How can a small protein cover a patch of exposed β-strands whose nonpolar side chains lie beside charged groups and loops? It has to shield the greasy surface from water while giving partners to any polar groups it buries. That is the problem posed by this site on the arginine repressor of an unclassified Armatimonadota bacterium. Every structure and effect described here is computed, not measured.

The target, which may be one domain of the protein: MAILSEQRREVIRRLLASGQVKAQDDLVRMLKAQGYSATQSSISRDLRSLGAVRQNGRYVLPSRVSLPLGLDRSCVVAILPAGPHMLVVRTTIGSATRLALEVDNQGWEEVVGTVAGDDTIFIATPDAGAQTVLMKRLLPGVDRG

The starting minibinder, 63 residues long: MSIYRIDLDDPEARRIMMEAVREFLEAFDELYAQASPERRRRFIRILRGMLRLRRELRRREAQ

A model of the two together, with the target as the first chain:
Amino acid sequence: MAILSEQRREVIRRLLASGQVKAQDDLVRMLKAQGYSATQSSISRDLRSLGAVRQNGRYVLPSRVSLPLGLDRSCVVAILPAGPHMLVVRTTIGSATRLALEVDNQGWEEVVGTVAGDDTIFIATPDAGAQTVLMKRLLPGVDRG
Amino acid sequence: MSIYRIDLDDPEARRIMMEAVREFLEAFDELYAQASPERRRRFIRILRGMLRLRRELRRREAQ
């Protein structure tokens, strides 16, 4: 059974809560010791998506009440690729910043970065394949697997 | 207001983001032309943010 990146990120959350993580290499070592496949680039992306920051020489999550944000796709009006690296997502007015935060919080490897306006999100993707996966995740009512 | 969530210390992320910015700028005229007057103002704020991001990406590459 393949280890999902979602499962790995949950392990990272627990390790950060221990207060023993000073460097990304610590996480790579600790994850490999638990049987996870981990690279510095994948760990760096996971830390960014979790919102981890350095505090007092350690990586920490910034809030004690930081519950995982959901993903409310009901505000999505349209999704438009603009090339293999740029996906344009239209939202209802006032929803773009929240949806972009929710997307970042999922920690998906398909998301390299986001820029949000009031009703539009621009999402950078590593390639067209990743972009297709991301579109499937964002479209409500998509029943193609 | 534009918000960036990009790891600018990761060279792979910088390279991919530069391509994404390029693709945004190529598409901007069509997106802008199709937008209502309200959305055009929002697109201009995003355009300024994208141009600032491009400048930062170039600066980090130049070292």

The binder meets the site with a short strand and two helices. Each step is compared with the template, the best design so far. Target residues are labelled as such, and all others belong to the binder.

## Step 1: Positions 19 and 23

Q: What does E19D+E23Y do to the first helix's interaction?

A: The pair is expected to hurt. E19 rests against target H85, while E23 lies along target G83, P84 and H85 and hydrogen-bonds to the backbone of target H85 and M86. Tyrosine probably cannot replace a carboxylate there, but the variant has no reliable pose, and either substitution could be responsible.

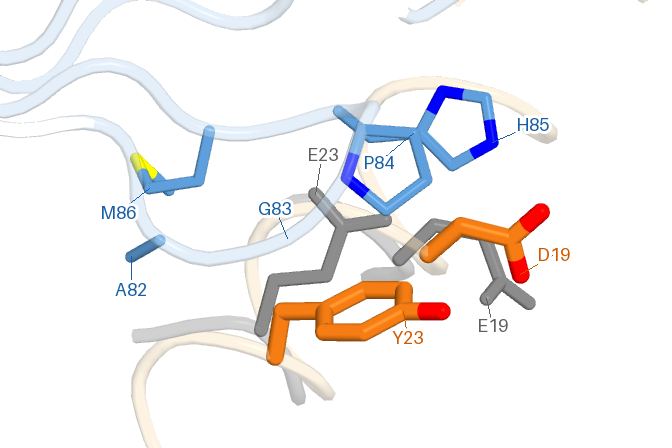
E19D+E23Y near target G83, P84, H85 and M86, with old side chains gray, new ones orange and target residues blue. These views use one predicted model apiece and draw its polar contacts as dashes; some don't hold up in repeat predictions, and the text doesn't count them.

## Step 2: Positions 3 and 5

Q: How does the strand respond to I3P+R5D?

A: Computed binding goes down. I3 only grazes the target, but R5 forms a salt bridge with target D104 and pairs its backbone with target T114. Aspartate would face a like charge, and proline lacks the amide hydrogen used in strand pairing. Both explanations are inferences, since the variant's placement is uncertain.

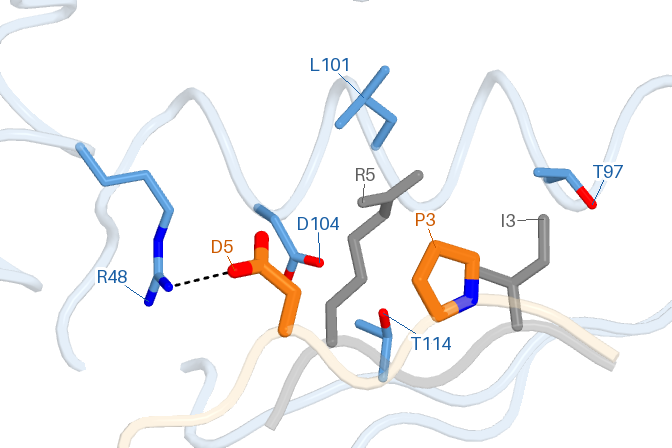
I3P+R5D beside target T97, L101, D104 and T114.

## Step 3: Positions 20 and 23

Q: What follows from A20S+E23R?

A: The modelled interaction gets weaker, with no dependable pose. A20 nestles against target H85, M86 and A124, where a hydroxyl may lack a partner. Arginine at 23 also cannot accept hydrogen bonds from the target backbone as glutamate can.

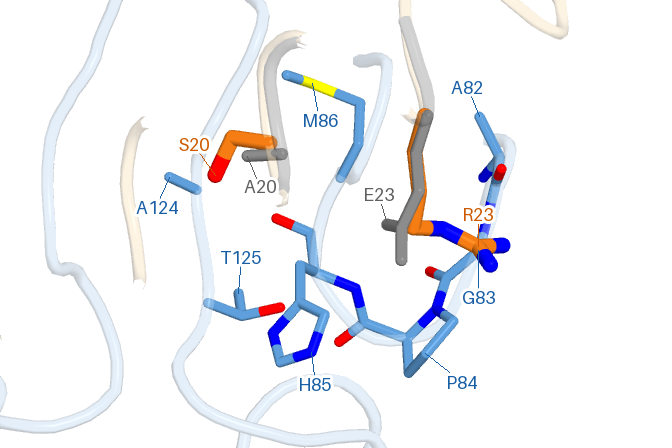
A20S+E23R overlaid on the template's pose, near target H85, M86 and A124.

## Step 4: Positions 23 and 39

Q: What happens with the two rings of E23H+R39F?

A: The result is a predicted loss, and the binder's position becomes unclear. Besides altering position 23, the pair removes the salt bridge from R39, in the second helix, to target D119. The two effects cannot be separated here.

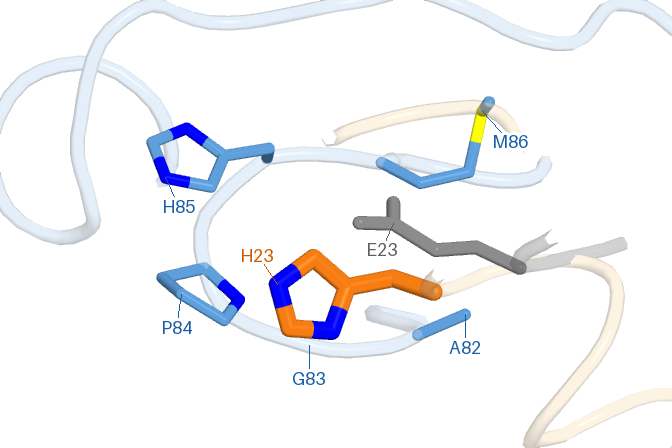
E23H, from E23H+R39F, beside target G83, P84, H85 and M86.

## Step 5: Position 39

Q: What does R39L do alone?

A: It is predicted to be deleterious. R39 sits close to target R90, so leucine should relieve some repulsion, but it also gives up the bridge to target D119. That bridge seems to matter more, though no trustworthy pose is available to confirm this.

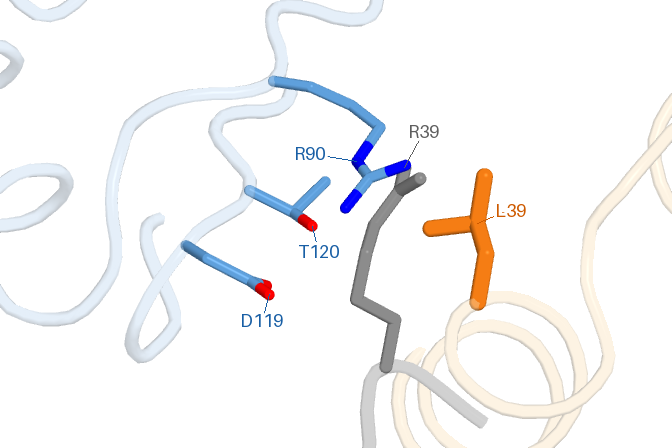
R39L near target R90, D119 and T120.

## Step 6: Position 23

Q: How does the single substitution E23V fare?

A: Computed binding falls, and the model cannot settle on an arrangement. Valine offers no hydrogen bond to the backbone of target H85 or M86. With nothing else changed, this suggests that the loop needs a polar acceptor.

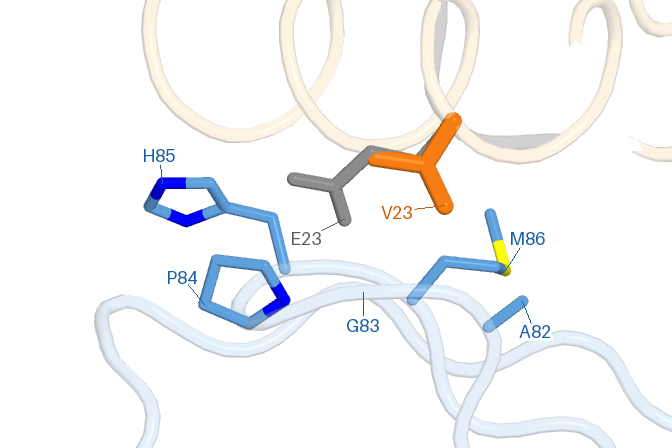
E23V superimposed on the template's pose, beside target P84, H85 and M86.

## Step 7: Positions 16 and 20

Q: What is the effect of I16V+A20I?

A: Together they are expected to hurt. I16 touches target V112 and P126, and valine shortens it slightly. Isoleucine adds considerable bulk where A20 already meets target H85, M86 and A124. Crowding is plausible, but the pose is doubtful and neither substitution is isolated.

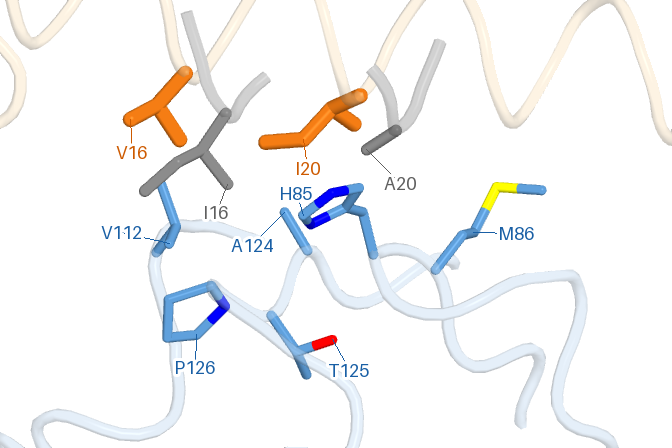
I16V+A20I among target H85, M86, V112, A124 and P126.

## Step 8: Position 13

Q: What comes of A13V?

A: The modelled interaction weakens and loses any clear pose. A13, in the first helix, just brushes target V112, so the contacts do not explain the result. Valine's lower preference for helices may contribute.

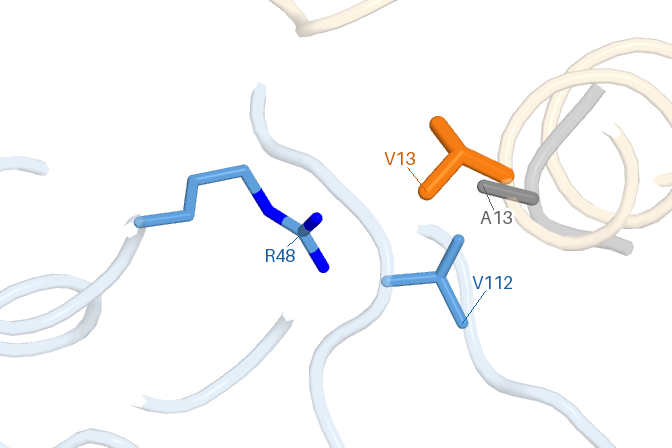
A13V laid onto the template's pose, near target R48 and V112.

## Step 9: Positions 43 and 50

Q: How does the second helix respond to F43V+M50R?

A: A loss is predicted. F43 lightly touches target T120 and F122, and M50 lies on target V115 and F122. The pair shrinks one nonpolar side chain and puts a charge on a greasy patch. Either could explain the lack of a convincing pose.

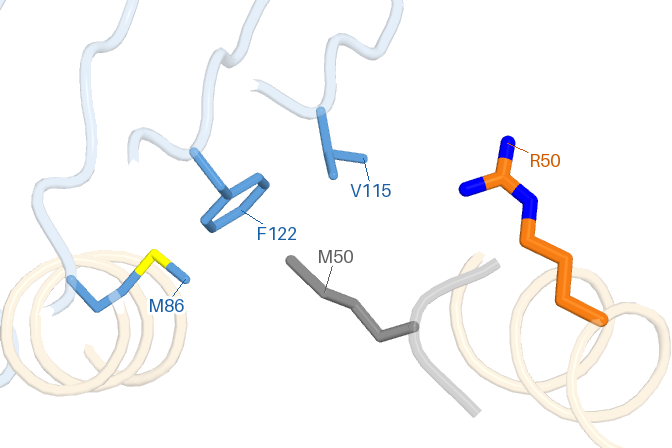
M50R, from F43V+M50R, overlaid on the template's pose near target M86, V115 and F122.

## Step 10: Positions 23 and 31

Q: What does E23L+L31K do?

A: Computed binding drops, leaving the pose unresolved. L31 has no consistent target contact in this template. Leucine at 23, like valine, cannot hydrogen-bond to the target loop, which may be explanation enough, although lysine could also disturb the binder's own packing.

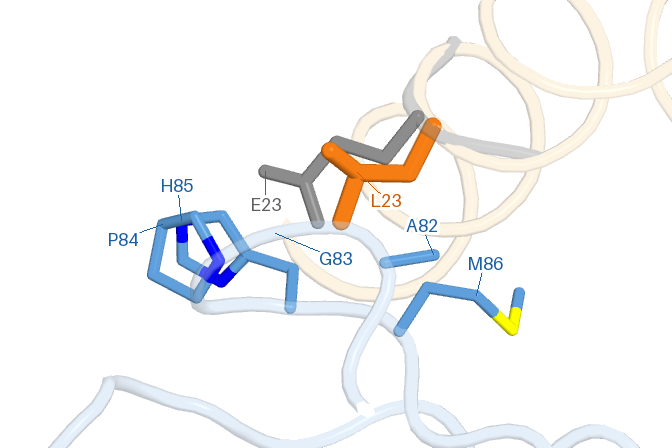
E23L, from E23L+L31K, superimposed on the template's pose beside target G83, P84 and H85.

## Step 11: Position 7

Q: What happens when D7E lengthens an acid in the loop after the strand?

A: The substitution is predicted to be neutral. D7 leans on target R48, whereas E7 only skims target V112. The contact with target R48 therefore appears dispensable. The starting design remains the template.

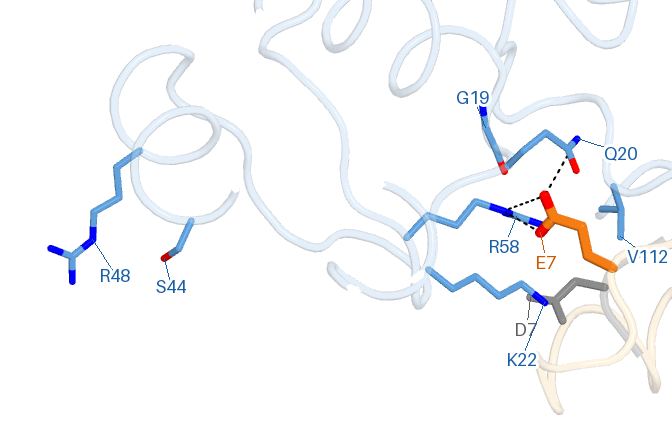
D7E with nearby target residues including R48 and V112.

## Step 12: Positions 16 and 39

Q: How does I16M+R39I compare with the template?

A: Its modelled interaction is weaker, and its placement is unreliable. Methionine changes the shape presented to target V112 and P126, while isoleucine removes the bridge to target D119. Given R39L, the missing charge could suffice, so little can be concluded about methionine.

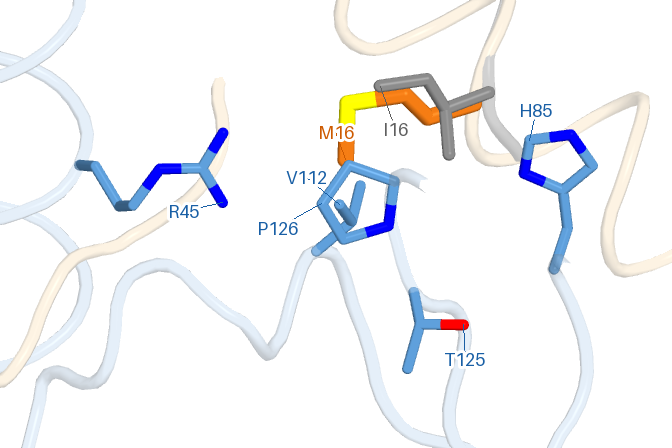
I16M, from I16M+R39I, laid onto the template's pose near target H85, V112 and P126.

## Step 13: Positions 3 and 23

Q: What is the outcome of I3G+E23D?

A: It gives a large predicted gain and becomes the template. Where I3 only grazed the target, G3 forms a backbone hydrogen bond with target A116, and R5 now also touches target L101. D23 gives up the contact with target P84 and the bond to target M86, but stays against target G83 and bonded to the backbone of target H85.

Glycine may let the strand pair more closely, while aspartate preserves the carboxylate that all earlier replacements at 23 lacked. Neither can be credited alone.

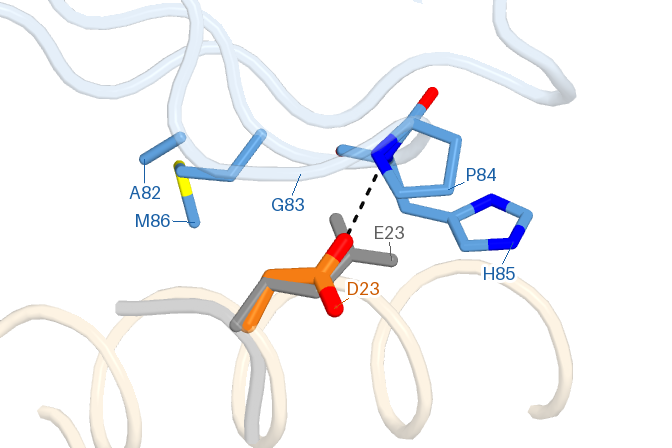
E23D, from I3G+E23D, beside target G83, P84, H85 and M86.

## Step 14: Positions 46 and 50

Q: What does I46R+M50A do to this template?

A: Computed binding goes down sharply, and no credible pose remains. Both I46 and M50 cover target F122, with M50 also reaching target V115. Adding a charge while trimming a side chain probably spoils this nonpolar cover.

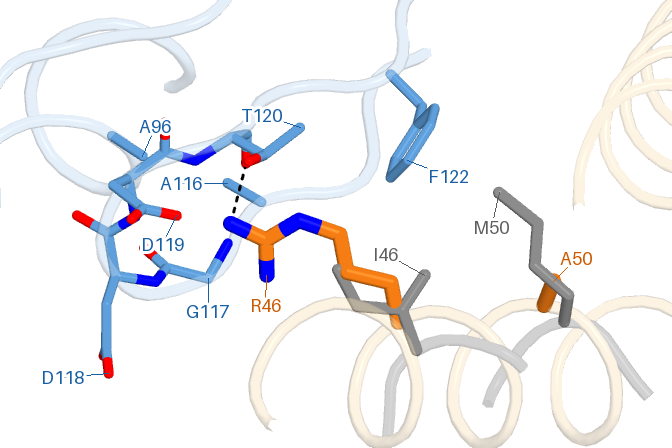
I46R+M50A near target G117, D118, T120 and F122.

## Step 15: Positions 13 and 24

Q: How does A13K+F24Y fare?

A: It is predicted to be strongly deleterious. F24 sits on target M86 and F122, where tyrosine's hydroxyl might be buried without a partner. However, the pose is uncertain, and position 13, beside target V112, has already proved sensitive to a larger residue.

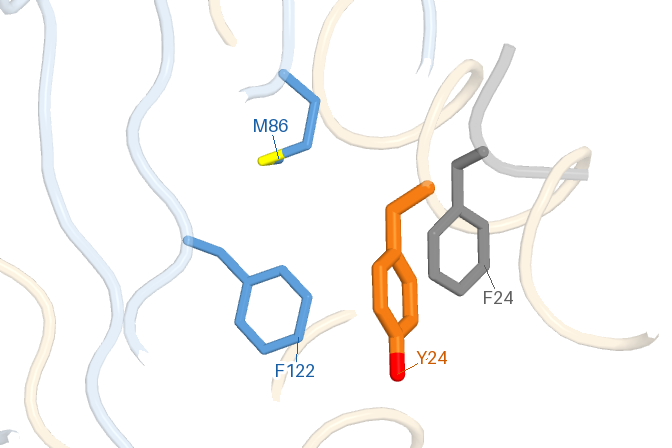
F24Y, from A13K+F24Y, beside target M86 and F122.

## Step 16: Positions 16 and 24

Q: What results from I16V+F24L?

A: The modelled interaction gets much stronger, and the pair joins the template. V16 still touches target V112 and P126, and L24 still touches target M86 and F122. Relative to the previous template, A20 gains contact with target M86, R42 with target D119, and I46 with target V115.

Smaller nonpolar side chains may let both helices settle closer, though the credit cannot be divided. I16V's presence here also makes A20I the likelier cause of the predicted loss in step 7.

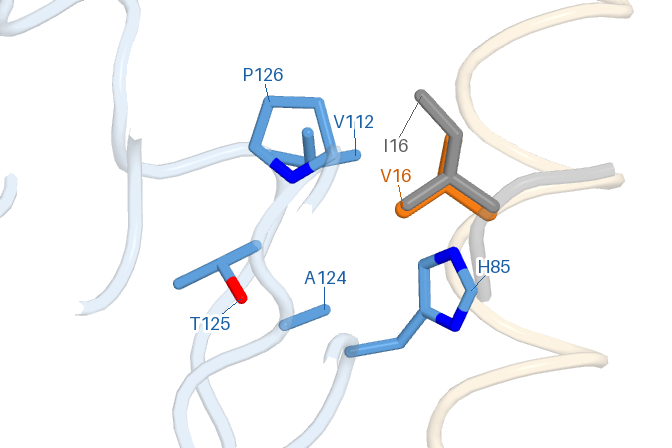
I16V, from I16V+F24L, near target V112, A124 and P126.

## Step 17: Position 4

Q: What does Y4H do in the strand?

A: It is expected to hurt badly. Y4 lies against target V115, and a smaller, more polar ring may cover that side chain poorly. With no secure pose for the variant, this remains an inference.

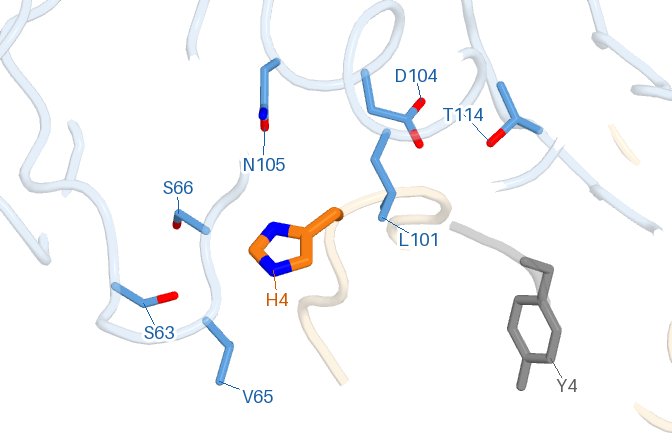
Y4H overlaid on the template's pose, near target L101, D104 and T114.

## Step 18: Position 35

Q: What is the effect of A35L, in the loop between the helices?

A: It is predicted to be beneficial and is kept. A35 makes no lasting target contact, but L35 reaches target R90, perhaps along the nonpolar part of its side chain. Q34 and the backbone of L31 now hydrogen-bond to target R90, and L31 meets target L80. R39 no longer crowds the like charge of target R90. Together these changes appear to outweigh the loss of a salt bridge between R42 and target D119.

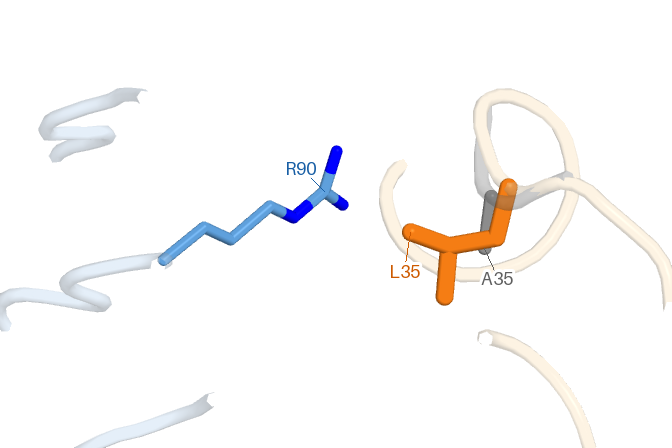
A35L beside target R90, with the earlier binder laid onto the new pose.

## The resulting design

The best design overall carries I3G+I16V+E23D+F24L+A35L. Its predicted binding is far stronger than the starting design's, and its interface is modelled with confidence.

Its sequence: MSGYRIDLDDPEARRVMMEAVRDLLEAFDELYAQLSPERRRRFIRILRGMLRLRRELRRREAQ

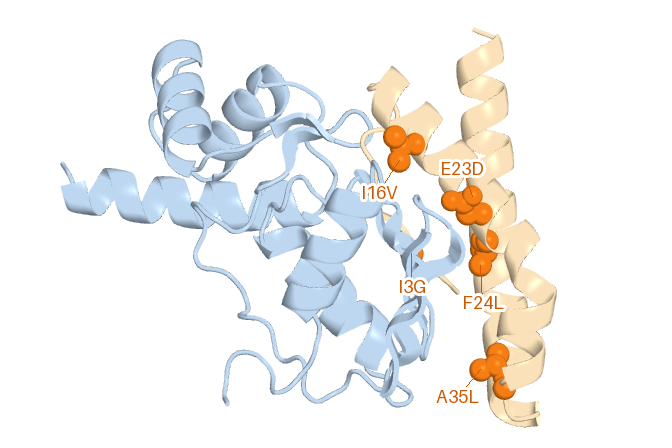
The whole final complex, with the target pale blue, the binder pale orange and side chains that differ from the start as orange spheres.

## What the predictions favor

The predictions favor a binder strand whose backbone pairs with target T114 and A116, here through R5 and G3. Tyrosine at 4 covers target V115, and arginine at 5 meets target D104.

At the center, they favor modest nonpolar side chains: V16 on target V112 and P126, A20 against target H85, M86 and A124, and L24 on target M86 and F122. I46 and M50 complete the cover over target V115 and F122. Much of this evidence comes from paired substitutions, so individual preferences are tentative.

At the edges, they favor a carboxylate at 23 for the backbone of target H85, arginine at 39 for target D119, and leucine at 35 against target R90. R42 and R45 also pair with target D118, although neither is varied.

The changes to avoid are removing the acid at 23 or the positive charge at 39, replacing Y4 with histidine, and enlarging A13. Less certainly, the predictions also disfavor proline or an acid in the strand, bulk at 20, and polar or charged groups over the target's nonpolar center.